The target is a bacterial nucleotide pyrophosphohydrolase: MKITKEAFNDLIQIERNAQDEKWGEQRHSDEKWLAIILEELGETAEAVLEKNDEALLAEAVQVAAVLQNWVTSRDFFFKTETDNREPHQ

The starting binder is an antibody Fv: VH: EVQLVESGGGLVQPGGSLRLSCVASGFTFSDYNMNWVRQAPGKGLEWLSYISSSGGTIYYADSVKGRFTISRDNAKNSMYLQMNSLRAEDTAVYYCVRNKQFPGLDFPVWGFDSWGQGTLVTVSS VL: DIVMTQSPLSLPVTPGEPASISCRSSQSPVDNQVLMVDWYLQKPGQSPQLLIYLYFLQNSGVPDRFSGSGSGTDFTLKISRVEAEDVGVYYCMQTLSPPTFGQGTRLEIK

Structure prediction before any mutation:
Amino acid sequence: MKITKEAFNDLIQIERNAQDEKWGEQRHSDEKWLAIILEELGETAEAVLEKNDEALLAEAVQVAAVLQNWVTSRDFFFKTETDNREPHQ
Amino acid sequence: EVQLVESGGGLVQPGGSLRLSCVASGFTFSDYNMNWVRQAPGKGLEWLSYISSSGGTIYYADSVKGRFTISRDNAKNSMYLQMNSLRAEDTAVYYCVRNKQFPGLDFPVWGFDSWGQGTLVTVSS
Amino acid sequence: DIVMTQSPLSLPVTPGEPASISCRSSQSPVDNQVLMVDWYLQKPGQSPQLLIYLYFLQNSGVPDRFSGSGSGTDFTLKISRVEAEDVGVYYCMQTLSPPTFGQGTRLEIK
């Protein structure tokens, strides 16, 4: 079967809701967030090697949910035009 | 083979009590969340109660809250439903049901993937 | 509680033809909640069996002719080619909380 964009996004939203209910607002360093994602990718690779599509779907949802949580849990500071044009030194 | 076998149904007068049992086999019972679902004769399905694998989380439908008590004994691979203050509208076949597992996700999957054969409870005045 | 309304309640089908059953919620989810639906078949004289979970995933051993779809408050079970063994009552169940079943759709061979 093919999984639609809408179905996949629904699973991500449900997982995000469950994570927030279970752990509340999570605060991690960028290094910790990255380590969490790498662990989930390792489990994703295991699912691929075992040809376990249910596990593969679950891990893909987890990776996407963790990425969403990471990006939405921190502030971003984008450089201004002035910063980009300042001389080196 | 996964099996769920209910027992304890029978004829009881209004206001009476019954205790239903469900014995599980063919899977690691202590890993699974469990439920009771009933079906009145010729009618649809009604979810009644949920108990988590450890027994630490319990939910009830409003229709039975305060009258029914779900419990489990993982050492005996068994789940129970204590039914008190029975009413005519409690007449139904009562099913023991198991939640599907979907490993790797943090949300519960309801998915009742195994059902017992049911036990009939008749409440007649 | 969320009320799930099934349509049609009775579905006579010629063998080999497609069938479609819909299930609609009485309430829209609030905030970021997502309404999910399971589909069950109760064959005559049997206990219910799980067909579809999370509105679109087939349970193990379920034939490919069964598929589920939906969005928001509207969910559909489709049978691409009805067989005699598909006779029974189909129930949807919403899984947001607490679980509630639709009233059932009786599928019959005509």

The site is mostly helical and mixes acidic residues (Asp10, Glu15, Glu54) with nonpolar ones (Leu11, Ile14, Ala58, Val61). Binder residues are marked heavy or light and numbered sequentially along each chain; unmarked residues are the target's. Every structure and effect on binding here comes from computation, not experiment. Each mutant is compared with the parent, the best design so far.

Does heavy Phe102 to Tyr, with light Met36 to Arg, enhance binding? No, predicted binding falls sharply. In the parent, heavy Phe102 rests on Glu54 and Leu57, and light Met36 on Asp10 and Ile14. The mutant has no reliable pose. Burying a charge beside Ile14 may be costly, but either replacement could be responsible.

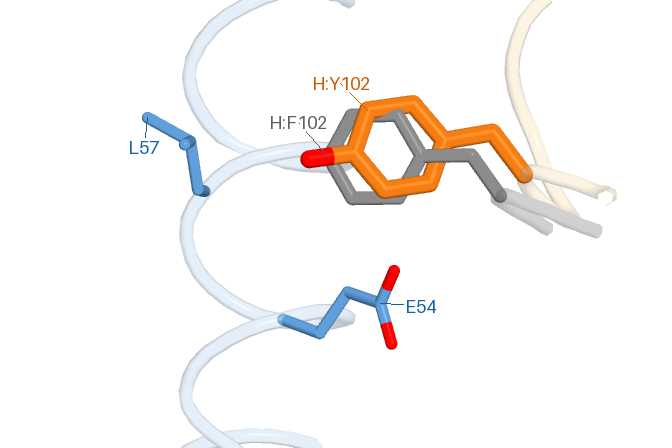
Heavy Phe102 to Tyr near Glu54 and Leu57, with the old side chain gray, the new one orange and target residues blue. In every panel, a dashed line is a polar contact in that particular model; some don't hold up in repeat predictions, and the text doesn't count them.

Is heavy Phe102 to Ile alone a stronger binder, a weaker binder or no change? Essentially no change is predicted. The smaller side chain keeps Glu54 but leaves Leu57, and heavy Leu105 loses touch with Glu15. The ring appears dispensable, though the parent stays.

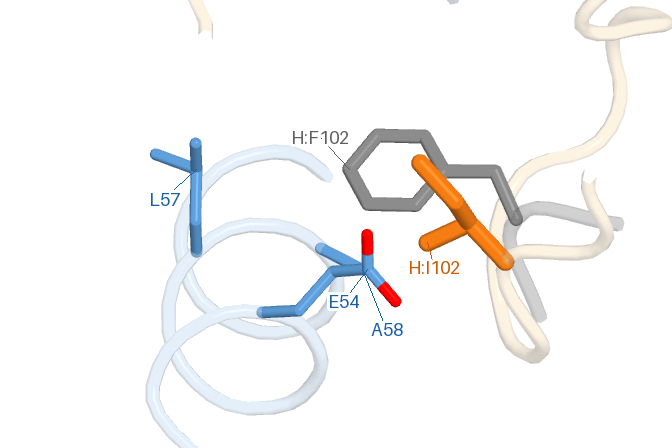
Heavy Phe102 to Ile near Glu54, Leu57 and Ala58.

How do light Gln33 to Glu and light Val34 to Phe alter the interaction? It is predicted to diminish. Light Gln33 only grazes Asn17, whereas light Val34 nestles against Asp10, Gln13 and Ile14. The mutant's placement is uncertain; a ring may crowd that spot, or the added acid may suit this acidic target poorly.

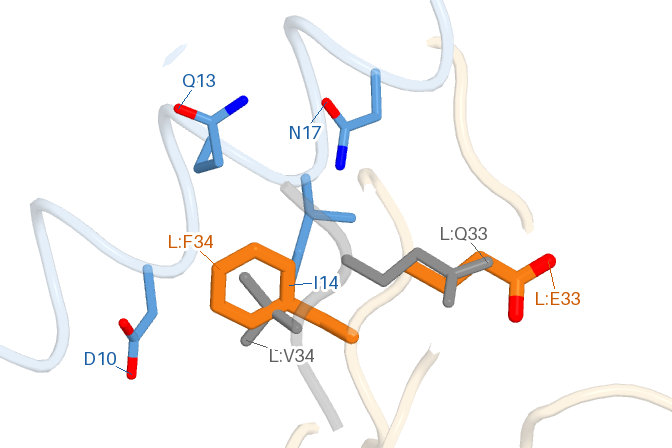
Light Val34 to Phe and Gln33 to Glu near Asp10, Gln13, Ile14 and Asn17.

If we change heavy Pro103 to Asn and heavy Leu105 to Met, do we lose affinity? No, predicted affinity is about the same. Heavy 103 stays peripheral, while methionine gives up Glu15 but retains leucine's nonpolar partners, Ala58 and Val61. Neither replacement is kept.

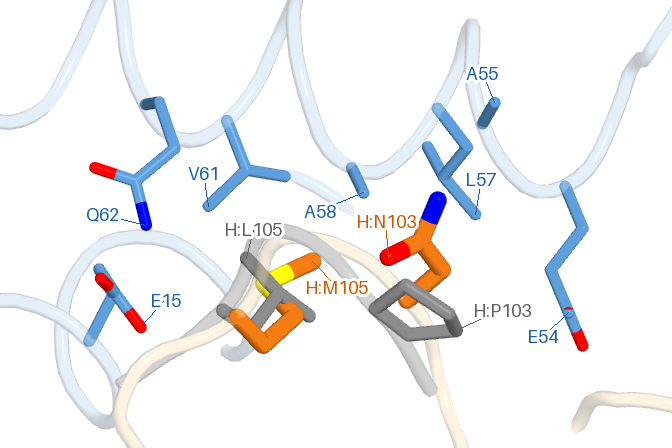
Heavy Leu105 to Met and Pro103 to Asn near Glu15, Glu54, Ala58 and Val61.

Do heavy Asp106 to Thr and light Asn32 to Gly strengthen, weaken or preserve binding? They strengthen it, by this estimate, and both carry forward. The aspartate has a salt bridge to Lys22 and a hydrogen bond to Gln62, but sits beside the like charge of Glu15. Threonine trades these for an added hydrogen bond to Glu15 and packing against Ala18, Gln19 and Lys22. Light Gly32 retains the backbone bond to Asn17. Relief of repulsion is a plausible cause, though neither replacement is tested alone.

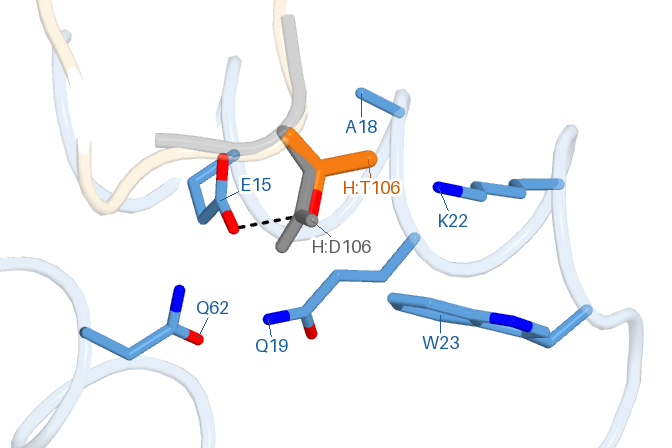
Heavy Asp106 to Thr near Glu15, Ala18, Gln19, Lys22, Trp23 and Gln62.

Does heavy Phe102 to Tyr, with light Tyr55 to Asn, enhance binding? No, modelled binding is far weaker, and no dependable pose emerges. In the parent, light Tyr55 lies against Ala7 and Asp10 and hydrogen-bonds to the latter. Asparagine may be too short for this, but the heavy replacement could also contribute.

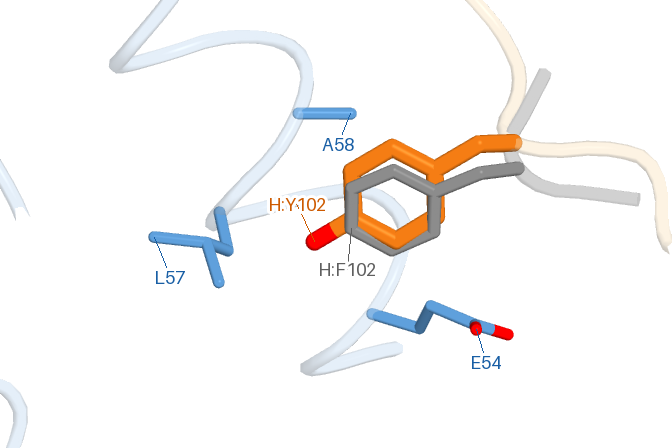
Heavy Phe102 to Tyr near Glu54, Leu57 and Ala58.

Where does heavy Leu105 to Pro, with light Tyr53 to Ile, belong: stronger, weaker or unchanged? Much weaker, in the prediction. Proline leaves Glu15, Ala58 and Val61 for a backbone bond to Lys22, and heavy Gly104 loses its bond to Gln62, suggesting a displaced loop. Isoleucine lacks the hydroxyl that links light Tyr53 to Glu54.

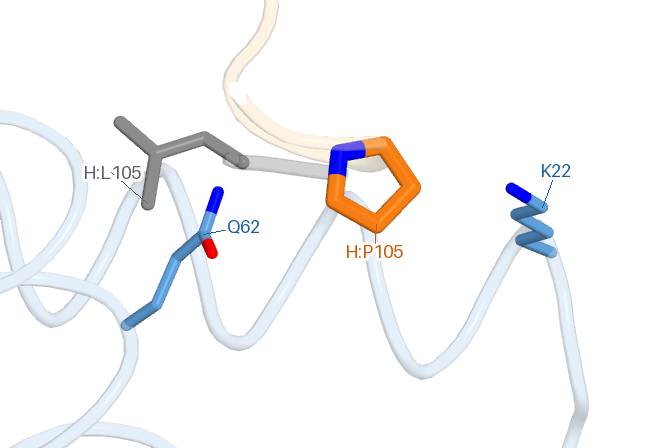
Heavy Leu105 to Pro near Lys22 and Gln62, with the parent laid onto the mutant's pose.

What do heavy Phe102 to Tyr and heavy Phe107 to Trp do to the interaction? They are expected to diminish it. Tyrosine keeps Glu54 and swaps Leu57 for Ala58. Tryptophan moves to Ala18, abandoning phenylalanine's packing on Ile14 and Glu15 and its backbone bond to Glu15. The larger ring may not fit, although heavy Tyr102 has also accompanied losses each time.

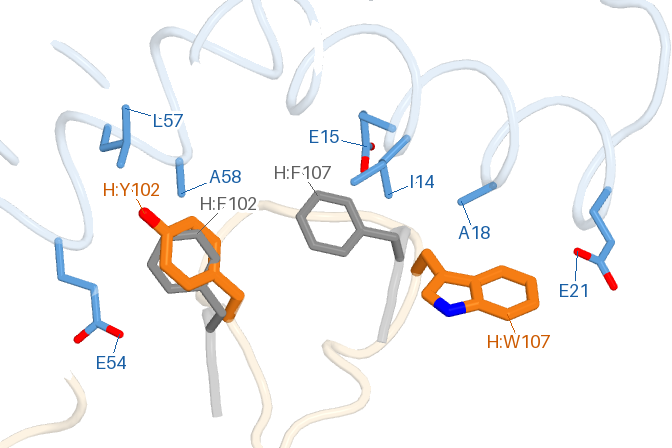
Heavy Phe107 to Trp and Phe102 to Tyr near Ile14, Glu15, Ala18 and Glu54.

Do we lose affinity with heavy Phe102 to Ile and light Gln58 to Arg? No, we are predicted to gain it, and this mutant becomes the parent. Isoleucine again keeps only Glu54, and arginine, like glutamine, merely brushes Met1. The contacts do not explain the gain. Since isoleucine alone was neutral in an earlier parent, arginine's attraction to the acidic target is a possibility.

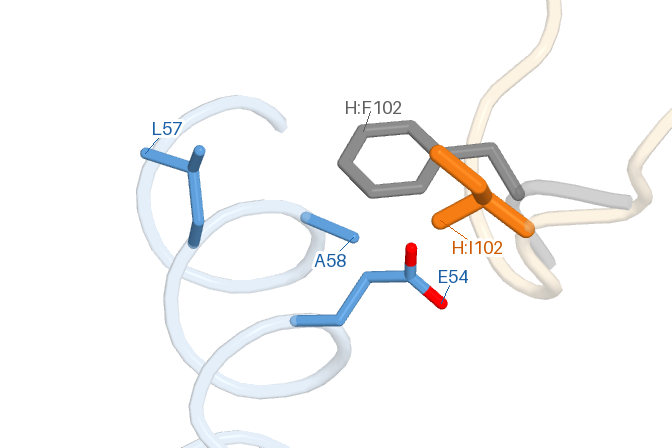
Heavy Phe102 to Ile near Glu54, Leu57 and Ala58.

What is the best estimate for light Tyr53 to Glu with light Phe56 to Ile? Computed binding weakens greatly, with no trustworthy pose. An acid replaces the hydrogen-bond partner of Glu54 and may repel it. Isoleucine may also cover Ile3, Ala7 and Leu11 less well than the ring does.

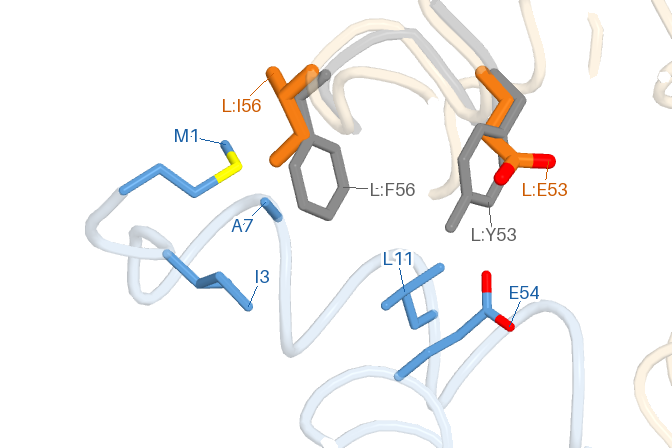
Light Phe56 to Ile and Tyr53 to Glu near Ile3, Ala7, Leu11 and Glu54, with the mutant laid onto the parent's pose.

Does heavy Pro108 to Ile, with light Gly32 to Thr, enhance binding? Yes, it is predicted to, and both are kept. Threonine retains the backbone bond to Asn17, adds another hydrogen bond to it, and replaces a backbone bond to Gln13 with packing. A small hydroxyl side chain seems to suit these amides. Heavy 108 has no lasting target contact either way, but could influence loop shape.

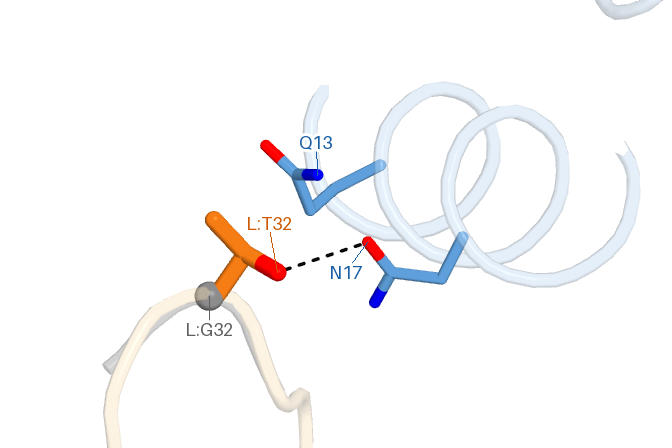
Light Gly32 to Thr near Gln13 and Asn17.

Is light Thr32 to Ile, with light Tyr55 to His, stronger, weaker or unchanged? Far weaker, as modelled. Isoleucine has no hydroxyl and loses both Gln13 and Asn17. Histidine scarcely reaches Asp10, losing tyrosine's hydrogen bond and its packing on Ala7. Either loss could matter.

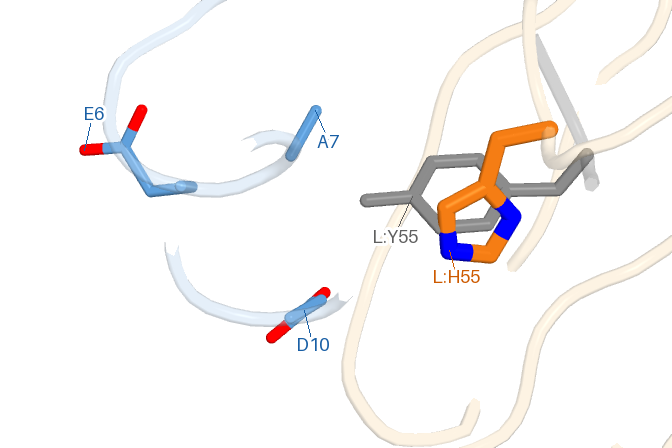
Light Tyr55 to His near Glu6, Ala7 and Asp10.

How does heavy Leu105 to Tyr alter the interaction? The predicted interaction is enhanced, giving a new parent. This lone replacement keeps Ala58 and Val61, perhaps covering them better with its broad ring. Heavy Thr106 shifts from Lys22 to Trp23 and heavy Phe107 loses its backbone bond to Glu15, so the contacts give no clear explanation.

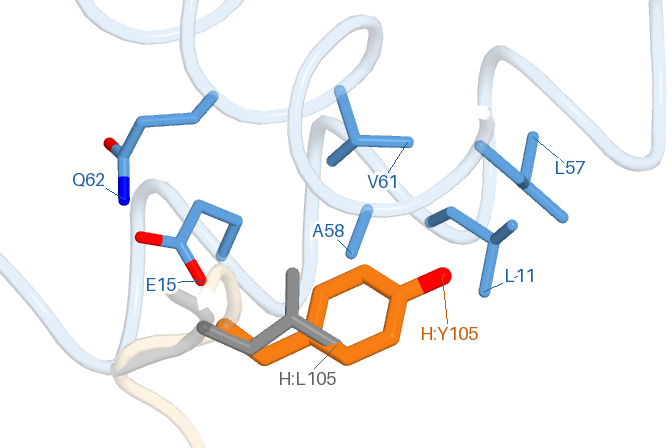
Heavy Leu105 to Tyr near Leu11, Glu15, Ala58 and Val61.

If we change heavy Lys100 to Arg and heavy Tyr105 to Asn, do we lose affinity? Yes, predicted affinity falls steeply. Arginine preserves the salt bridge to Glu54, but asparagine keeps only Ala58, losing Val61. A small polar group on this nonpolar patch is the likelier cause.

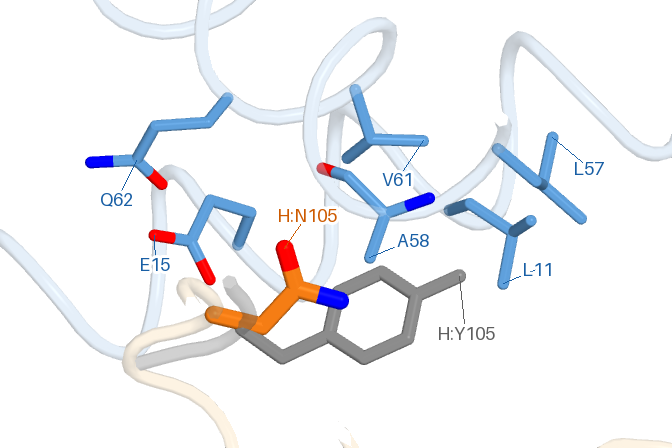
Heavy Tyr105 to Asn near Leu11, Glu15, Ala58 and Val61.

Do heavy Thr106 to Trp and light Tyr55 to Val strengthen, weaken or preserve binding? They weaken it greatly, by this estimate. Tryptophan lies against Glu15, Lys22 and Trp23 and keeps the backbone bond, but loses threonine's other bond to Glu15 and its packing on Ala18 and Gln19. Valine leaves Asp10 altogether. Both replacements remove a hydroxyl facing an acid.

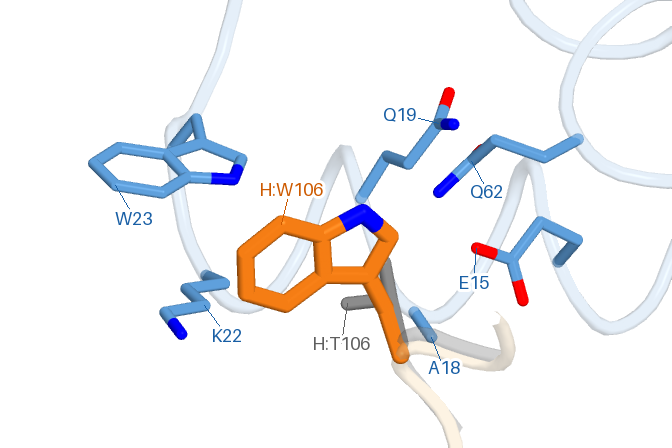
Heavy Thr106 to Trp near Glu15, Ala18, Gln19, Lys22 and Trp23.

Does light Val34 to Tyr, with light Leu57 to Ala, enhance binding? No, it reduces predicted binding. Tyrosine only skims Asp10 and Ile14, where valine sits closely, and light Thr32 loses Gln13 and Asn17, as though the ring pushes the loop away. Alanine also gives up contact with the target's Leu57.

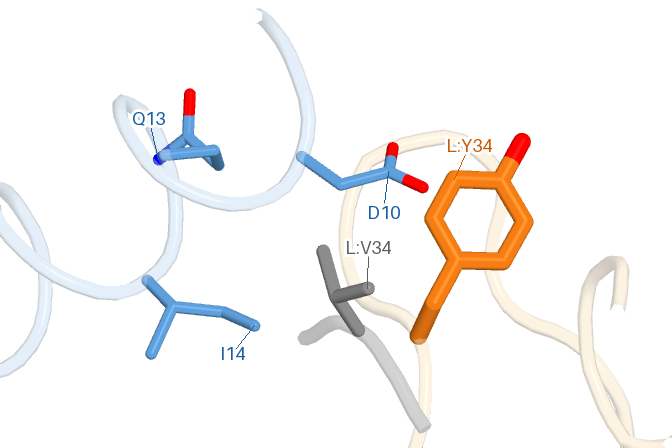
Light Val34 to Tyr near Asp10, Gln13 and Ile14.

The best design carries heavy Ile102, Tyr105, Thr106 and Ile108, with light Thr32 and Arg58. Its modelled interface is confident, and it is predicted to bind far better than the start: VH: EVQLVESGGGLVQPGGSLRLSCVASGFTFSDYNMNWVRQAPGKGLEWLSYISSSGGTIYYADSVKGRFTISRDNAKNSMYLQMNSLRAEDTAVYYCVRNKQIPGYTFIVWGFDSWGQGTLVTVSS VL: DIVMTQSPLSLPVTPGEPASISCRSSQSPVDTQVLMVDWYLQKPGQSPQLLIYLYFLRNSGVPDRFSGSGSGTDFTLKISRVEAEDVGVYYCMQTLSPPTFGQGTRLEIK

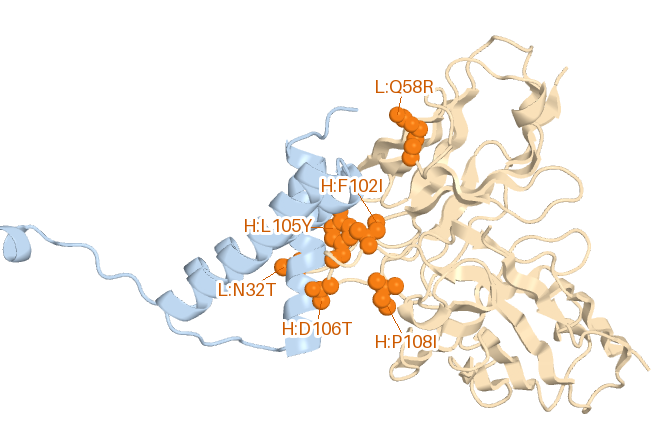
The final complex, with the target pale blue, the binder pale orange and side chains that differ from the start as orange spheres.

The predictions favor hydroxyl groups facing this target's acids and amides: heavy Thr106 at Glu15, light Tyr55 at Asp10, light Tyr53 at Glu54 and light Thr32 at Asn17. Heavy Lys100 supplies a positive charge at Glu54, and the backbone of heavy Gly104 bonds to Gln62.

The nonpolar patches appear to want a large side chain at heavy 105, preferably tyrosine, over Ala58 and Val61. They also seem suited to heavy Phe107, light Met36 and compact light Val34 around Ile14, and to light Phe56 over Ile3, Ala7 and Leu11.

The predictions argue against acids beside Glu15 or Glu54, rings at light 34, smaller residues at light 55, proline or asparagine at heavy 105, tryptophan at heavy 106 or 107, and tyrosine at heavy 102. These warnings come from paired replacements, so each remains an inference.